Researcher: The target is a bacterial alkylhydroperoxidase: MTDISRLHDELVDRVLGSGGTAPLPMRRAAYEATGLDEPLQSLVDKVARHADLVSDGDFDAARAQGLSEDQIFEIVVCAAIGQADREYTGALAALAAATGETGGSR
The starting antibody Fv, numbered sequentially along each chain, is: VH: EVQLVESGGGLVQPGGSLKLSCAASGFSITIANIHWVRQASGKGLEWVGRISAMRHIYATAYAASMRGRLTISRDDSKNTAFLQMNSLKSDDTAMYYCVIRPLIDDVQWGQGTLVTVSS VL: DIVMTQSPLSLSVTPGEPASISCRSSQSLLYSNGKTYLEWYLQKPGQSPQPLIYLASKRFSGVPDRFSGSGSGTDFTLKIIRVEAEDAGTYYCMQDLDDVSTFGQGTRLEIK

Co-folded model of the target and the binder:
């Protein structure tokens, strides 16, 4: 509805839409941070929650699966955006709980 | 393979209540806005309401004609959306479609479930 | 709510000939991001509606290129270059600009 909501939807459309080079199911699984085969699941878990632990070895393992640099970039971006969305939603829920607003948003 | 299955339709008396379900498989509904659209026999399509994706904190919107009588909800962990209808009237008799929109260029309609409100 | 008005409400077209369906909105569907939130759907007899056009002019995946959408502001057109028998059904425009979406009343296309 709001301008920010529409911009958010446009970002999601761009990263998860039909225009990417990595397969659509793979990009959506990266966004959700689940449902990927190794070694991609480990890379995505790190990008989402342990970015300081990402190493050259993680990227080497992804390349060994036959993924291009563009495909790996898309996976990493989808994972980052997915985690940002989850953190934003979680922060709003925590704020609502702290102000007594939970249950009123039904 | 992506599938949508509506259920919960049937015959109900005026003043009654009914809860429709829309179960998705083959993808997560978490990113999707979910709409309900109805169509009375021989009539056009009428948008009923929407529940937004998780990133928009499940915000709801309803057609003015339906406001106060409907509640749209979802349970992303069950990959399912719901339409609760109360105080049903005979002119609510229609085929009810679930419409799932993960992205601007990706929309899927279910096969519909028939609701008949008859005394 | 934004009122969507279609014309004609019914038309009959010989196979291989063009068809044109108009849709008018009670207010502009152009949003500040430069996009126009107008869609077209086809409902064949006994089936669920199927998507044709989004953002006024973009075809959904799998939609034949004989279908094209055009228009801006409040006036929109769906064109079929050469109508085929499988194109029979009812066409709806829909706006998705506001929180509340609305459909046109529909245009029934018959094949002679």
């Amino acid at each position: 509805m709001t301008d920010i909501s529409r911009l958010h939807d446009e970002l999601v459309d761009r990263v998860l839409g039909s225009g990417g080079t990595a397969p659509l199911p793979m990009r959506r699984a990266a966004y959700e941070a689940t449902g990927l085969d190794e070694p991609l699941q480990s890379l995505v878990d790190k990008v989402a929650r342990h970015a300081d632990l990402v190493s050259d070895g993680d990227f080497d393992a992804a390349r060994a699966q036959g993924l291009s640099e563009d495909q790996i970039f898309e996976i990493v971006v989808c994972a980052a955006i997915g985690q940002a969305d989850r953190e934003y939603t979680g922060a709003l829920a925590a704020l609502a709980a702290a102000t007594g607003e939970t249950g009123g948003s039904r | 393979e992506v599938q949508l299955v509506e259920s919960g339709g049937g015959l109900v008396q005026p003043g009654g209540s009914l809860k429709l379900s829309c179960a998705a498989s083959g993808f997560s509904i978490t990113i999707a806005n979910i709409h309900w659209v109805r169509q009375a026999s021989g009539k056009g399509l009428e948008w009923v309401g929407r529940i937004s994706a998780m990133r928009h904190i499940y915000a709801t919107a309803y057609a003015a004609s339906m406001r106060g009588r409907l509640t749209i909800s979802r349970d992303d962990s069950k990959n399912t959306a719901f339409l609760q209808m109360n105080s049903l009237k005979s002119d609510d008799t229609a085929m009810y479609y679930c419409v799932i929109r993960p992205l601007i260029d990706d929309v899927q309609w279910g096969q519909g479930t028939l609701v008949t409100v008859s005394s | 709510d934004i009122v969507m008005t279609q014309s004609p409400l019914s038309l009959s077209v010989t196979p291989g000939e063009p068809a044109s369906i108009s849709c008018r909105s009670s207010q502009s569907l152009l949003y500040s991001n430069g996009k126009t939130y107008l869609e077209w759907y086809l409902q064949k007899p006994g089936q669920s509606p199927q998507p044709l056009i989004y953002l006024a002019s973009k075809r959904f995946s799998g939609v034949p290129d004989r279908f094209s959408g055009s228009g801006s502001g409040t006036d929109f057109t769906l064109k079929i270059i050469r109508v085929e028998a499988e194109d029979a059904g009812t066409y709806y425009c829909m706006q998705d600009l506001d929180d509340v979406s609305t459909f046109g009343q529909g245009t029934r296309l018959e094949i002679k």
Where does it sit?

Modeller: On a mostly helical surface, where charged target residues such as Arg6, Asp9 and Arg28 lie among nonpolar ones such as Val12, Leu16 and Leu92. Every structure and binding effect here, however plausible, is computed rather than measured.

Researcher: The start is our template. VH Asp106 in CDR-H3 forms a salt bridge with target Arg28, and VL Tyr37 in CDR-L1 rests against target Arg6. Do VH D106T and VL Y37R tighten or loosen binding?

Modeller: They loosen it, by prediction, and leave the pose uncertain. Removing an acid and adding a positive charge, each beside a target arginine, could both hurt.

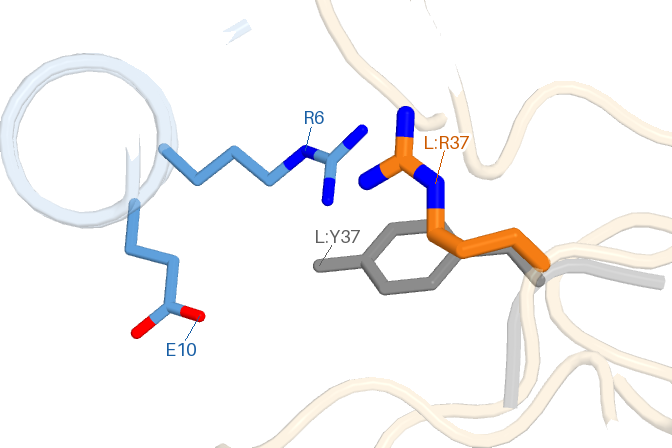
VL Y37R near target Arg6 and Glu10, with the old side chain gray, the new orange and target residues blue. Here and below, any dashes link polar atoms that lie close in one sampled model; the discussion ignores those that don't recur across predictions.

Researcher: VH Ile57 in CDR-H2 packs against target Thr89 and Leu92, while VH Pro102 in CDR-H3 grazes target Arg28. Are I57L and P102F harmful or helpful?

Modeller: Roughly neutral in the model, so the template stays. Leucine keeps both contacts, as suits a similar hydrocarbon, and phenylalanine still only grazes the arginine.

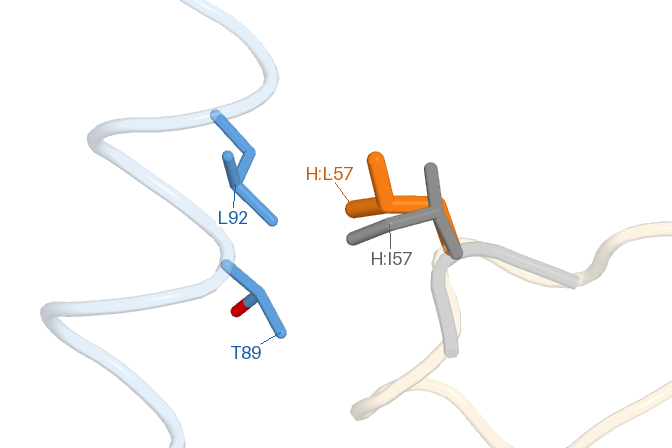
VH I57L beside target Thr89 and Leu92.

Researcher: VH Leu103 in CDR-H3 lies against target Val12, Asp13 and Leu16. Does pairing VH L103Y with VL Y37W, beside target Arg6, gain or lose affinity?

Modeller: It loses a great deal of predicted affinity, with no reliable pose. Either larger ring might crowd the interface.

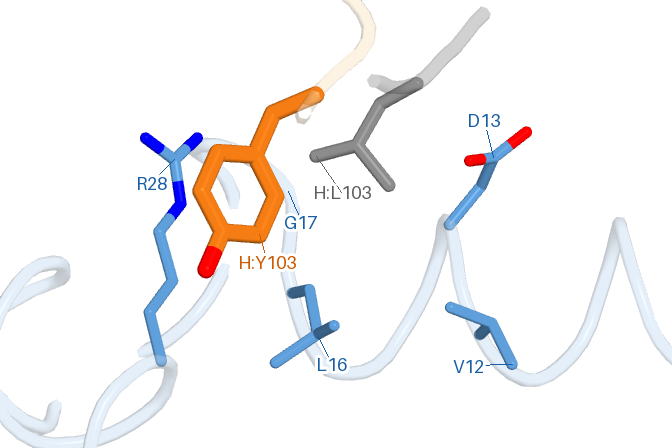
VH L103Y near target Val12, Asp13 and Leu16.

Researcher: In CDR-L3, VL Leu97 hydrogen-bonds through its backbone to target Arg6, and VL Val100 has no lasting contact. Is binding tighter with L97V and V100P?

Modeller: The mutant is expected to bind about as well. Valine keeps the bond, which needs no particular side chain, and proline makes no steady contact.

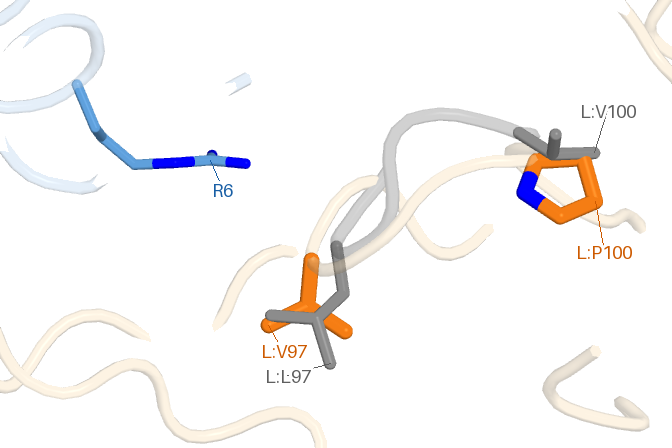
VL L97V and V100P with target Arg6.

Researcher: Does VL L97F, at that same bond, help or harm alongside VL S32A, where the CDR-L1 serine brushes target Asp3?

Modeller: Neither, in the prediction. The backbone bond survives, alanine loses the faint contact, and VH Ile57 picks up target Tyr88. The template stands.

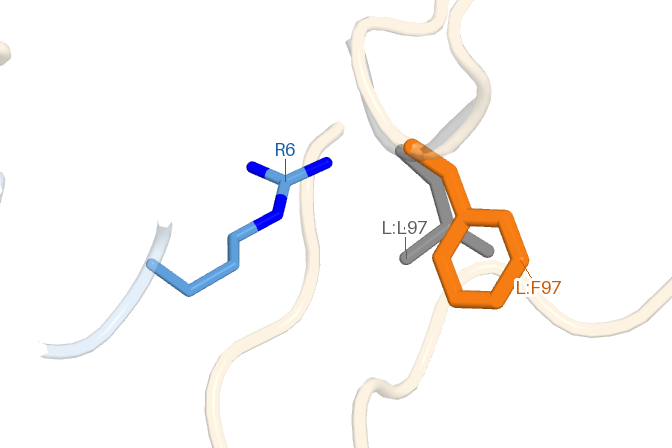
VL L97F beside target Arg6.

Researcher: VH Ile104 touches target Asp13 and bonds to it through the backbone. What happens to affinity with I104K plus L103Y, at the neighbouring leucine's nonpolar patch?

Modeller: Predicted affinity falls sharply, and the pose is unresolved. Both mutants carrying VH Tyr103 fare badly, suggesting a poor fit, though neither isolates it.

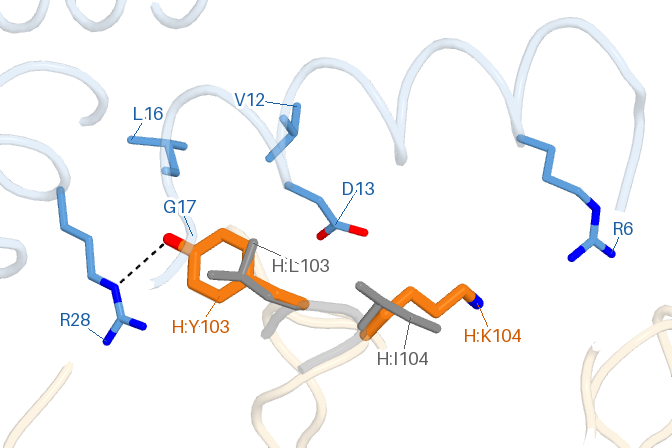
VH L103Y and I104K near target Val12, Asp13 and Leu16.

Researcher: VH Asn33 in CDR-H1 has no stable contact. VL Tyr31 in CDR-L1 hydrogen-bonds to target Asp3 and leans on Arg6. Do VH N33Y and VL Y31Q bind more tightly or more loosely?

Modeller: More tightly, as modelled, and this becomes the template. VH Tyr33 touches target Met1 and Asp9, hydrogen-bonding to the latter, and VH His56 gains target His8. VL Gln31 keeps only the Arg6 contact. The new tyrosine's reach may outweigh the lost bond, but the edits are not separated.

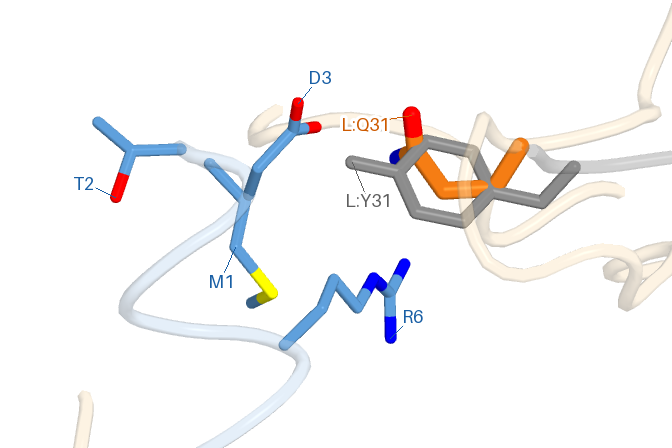
VL Y31Q near target Asp3 and Arg6.

Researcher: VH Arg55 in CDR-H2 forms a salt bridge with target Asp9 and touches His8, Val12 and Asp85. Is R55L helpful or harmful with VH L103Q, at the leucine against target Val12 and Leu16?

Modeller: Very harmful, the prediction says, with no dependable pose. Plausibly, one edit strips a charge from an acidic spot while the other puts a polar group on a greasy one.

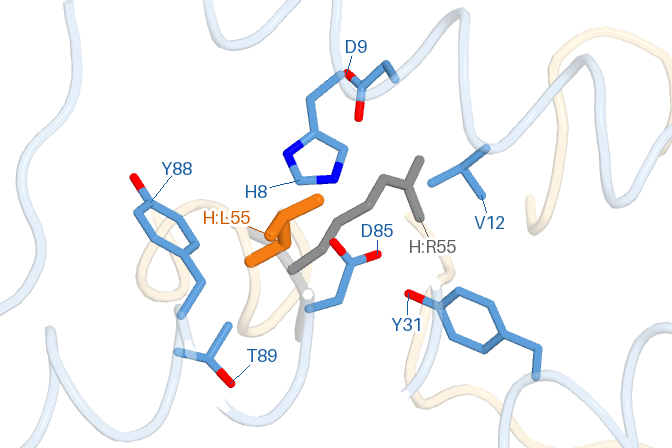
VH R55L near target His8, Asp9 and Val12.

Researcher: And VH R55M, replacing that bridging arginine, with VH P102A, where proline skims target Arg28: a gain or a loss?

Modeller: A loss of computed affinity. Alanine still skims the arginine. Methionine keeps target His8 and Asp85 but gives up Val12 and the salt bridge, which may explain the drop.

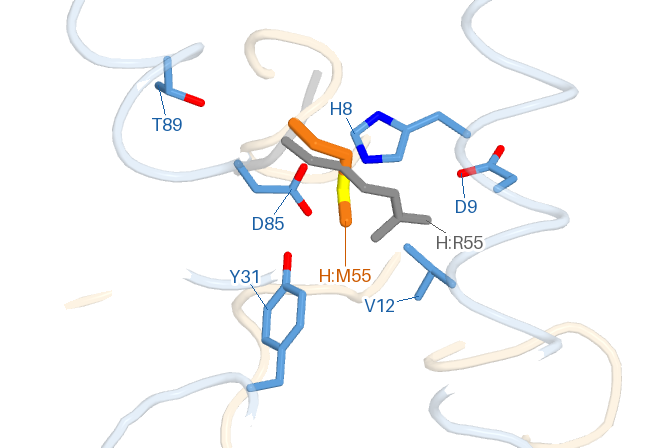
VH R55M among target His8, Asp9, Val12 and Asp85.

Researcher: VH Ser28 in CDR-H1 hydrogen-bonds to target Glu32, and VH Asp106 pairs with target Arg28. How do S28K and D106E bind?

Modeller: More tightly in the model, and both enter the template. Glutamate keeps the salt bridge, lysine lies against target Glu32, and VH Thr30 gains a hydrogen bond to that residue. Longer side chains of complementary charge probably suit this edge.

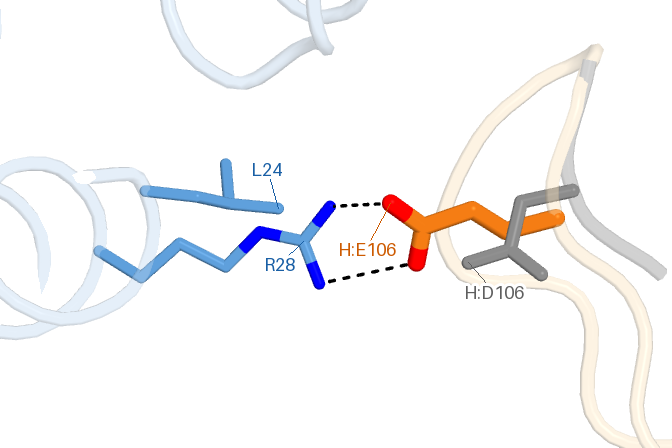
VH D106E near target Leu24 and Arg28.

Researcher: Do VH R55K, at the bridge to target Asp9, and VL D99S, where the CDR-L3 aspartate just reaches target Met1, help or harm?

Modeller: They are predicted to do considerable harm. Lysine keeps the bridge and touches target His8 and Asp85, but loses Val12; serine has no steady contact. Charge alone may not replace arginine's reach and flat end, though the VL edit could contribute.

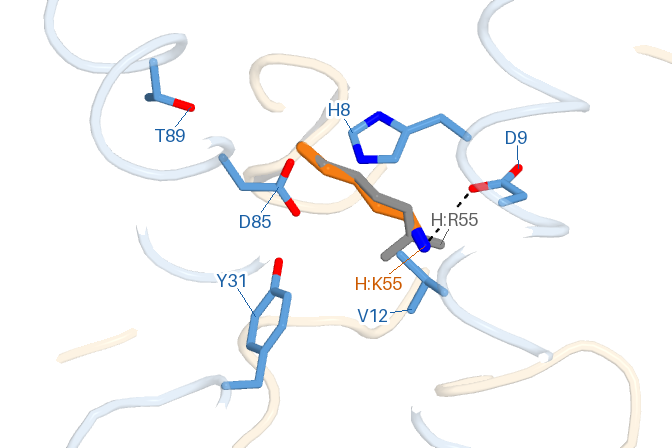
VH R55K among target His8, Asp9, Val12 and Asp85.

Researcher: VH Ile31 in CDR-H1 nestles against target Leu16, Arg28 and Tyr31, and VL Tyr37 still meets target Arg6. Do VH I31M and VL Y37D gain affinity or lose it?

Modeller: They are expected to lose it. Methionine misses target Tyr31, and aspartate makes no steady contact despite its complementary charge. VH His56 and Ile57 also release target His8 and Tyr88. Isoleucine's branched shape may fit better.

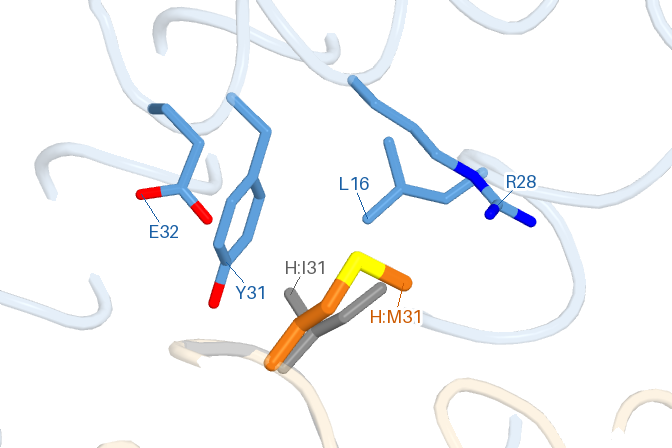
VH I31M near target Leu16, Arg28 and Tyr31.

Researcher: VH Ile57 now touches target Tyr88, Thr89 and Leu92, while nearby VH Ala59 has no regular partner. Tighter or looser with I57V and A59T?

Modeller: Tighter, by prediction, so the template takes both. Valine keeps all three contacts, threonine adds none, and VH His56 packs less against target Asp9. The contacts do not explain the gain.

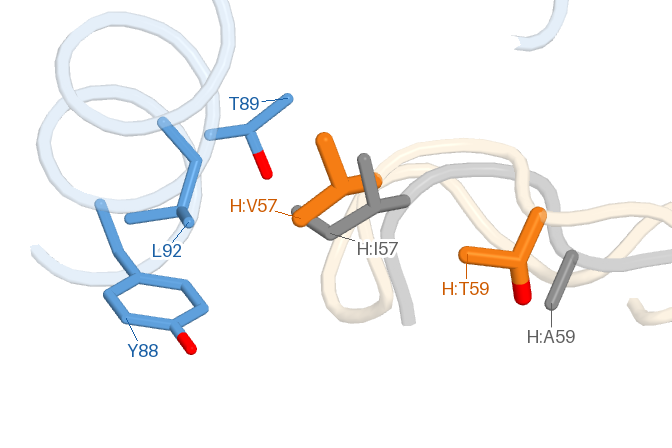
VH I57V and A59T near target Tyr88, Thr89 and Leu92.

Researcher: VH Thr30 touches and hydrogen-bonds to target Glu32, and VH Arg50 in CDR-H2 grazes target Met1. Are T30Y and R50W helpful or harmful?

Modeller: Strongly harmful in the model. Yet tyrosine keeps the bond and adds target Tyr31, tryptophan packs against target Met1, and VH Lys28 bridges to target Glu32, although VH Met54 loses target Tyr31. Contacts give no clear explanation; the bulky rings may strain the loops.

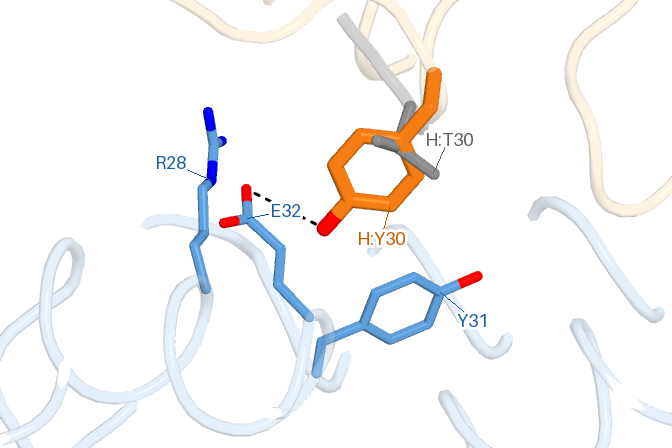
VH T30Y near target Tyr31 and Glu32.

Researcher: VL Tyr37 and the backbone of VL Leu97 both meet target Arg6. Do Y37N and L97R raise or lower affinity?

Modeller: Predicted affinity is about unchanged, and the template stays. Asparagine loses the contact, while arginine keeps the backbone bond. VL Asp98 gains a salt bridge to target Arg6 as VL Asp96 loses its backbone bond there, so the changes may offset each other.

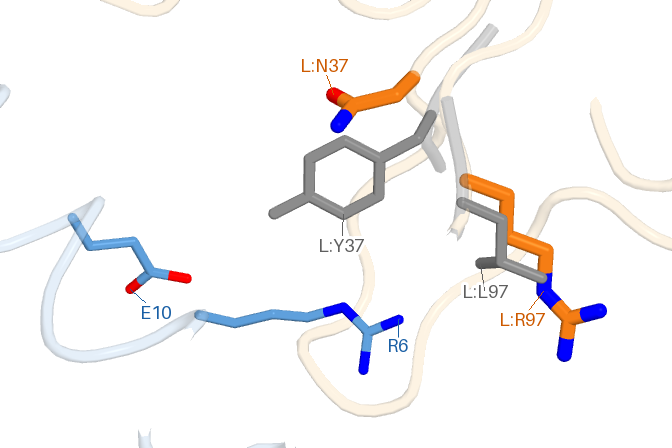
VL L97R and Y37N near target Arg6 and Glu10.

Researcher: VH Ile31 sits against target Leu16, Arg28 and Tyr31, and VH Tyr58 in CDR-H2 against target Thr89. How do I31Y and Y58E bind?

Modeller: Far more loosely, as computed. The new tyrosine leaves target Leu16 and Arg28, touching Tyr31 and Glu32 instead, and glutamate merely brushes target Gly104 and Ser105. VH Thr30 loses its hydrogen bond and VH Met54 some packing. The ring may be too large for isoleucine's niche, and the acid a poor substitute for aromatic packing.

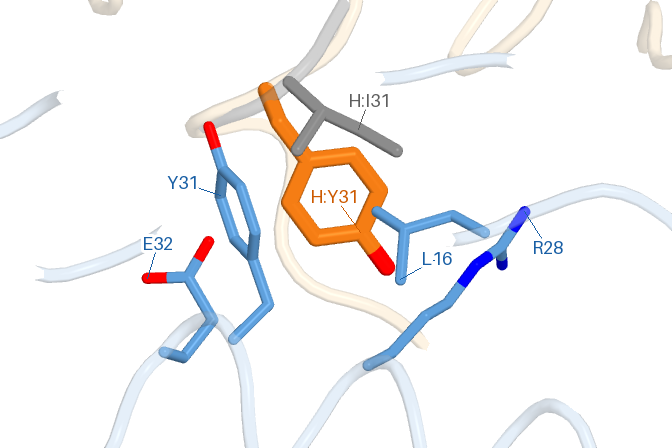
VH I31Y near target Leu16, Arg28, Tyr31 and Glu32.

Researcher: Which design comes out best?

Modeller: The template carrying VH S28K, N33Y, I57V, A59T and D106E with VL Y31Q. It has a confidently modelled interface and is predicted to bind far better than the start: VH: EVQLVESGGGLVQPGGSLKLSCAASGFKITIAYIHWVRQASGKGLEWVGRISAMRHVYTTAYAASMRGRLTISRDDSKNTAFLQMNSLKSDDTAMYYCVIRPLIDEVQWGQGTLVTVSS VL: DIVMTQSPLSLSVTPGEPASISCRSSQSLLQSNGKTYLEWYLQKPGQSPQPLIYLASKRFSGVPDRFSGSGSGTDFTLKIIRVEAEDAGTYYCMQDLDDVSTFGQGTRLEIK

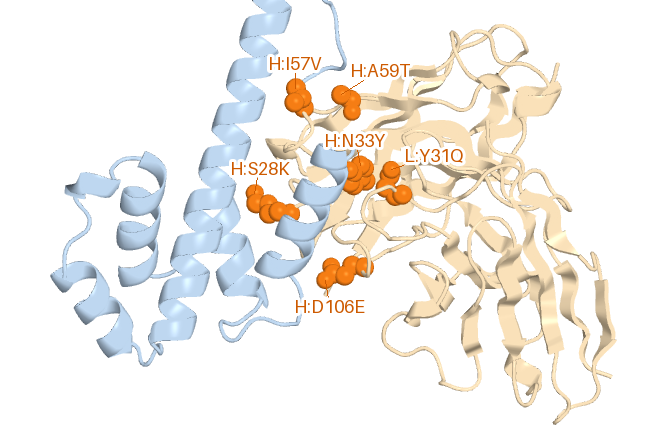
The final complex, with the target pale blue, the binder pale orange and side chains that differ from the start as orange spheres.

Researcher: What does this target want from a binder?

Modeller: The predictions favor a VH-led interface, though paired edits make individual preferences inferences. Target Asp9 is best served by VH Arg55, with hydrogen bonds from VH Tyr33 and His56. Around target Val12 and Leu16, they favor the branched hydrocarbons of VH Leu103 and Ile31. Target Tyr88, Thr89 and Leu92 suit a modest aliphatic residue at VH 57, with VH Met54 and Tyr58 packing alongside. At the edge, VH Glu106 complements target Arg28, while VH Lys28 and Thr30 meet target Glu32. VL 97 holds target Arg6 through its backbone and tolerates varied side chains.

The predictions argue against replacing VH Arg55, even with lysine, against tyrosine or glutamine at VH 103, and against methionine or tyrosine at VH 31. They also disfavor bulky rings at VH 30 and 50 together, and removing the acid at VH 106 while adding a positive charge beside target Arg6.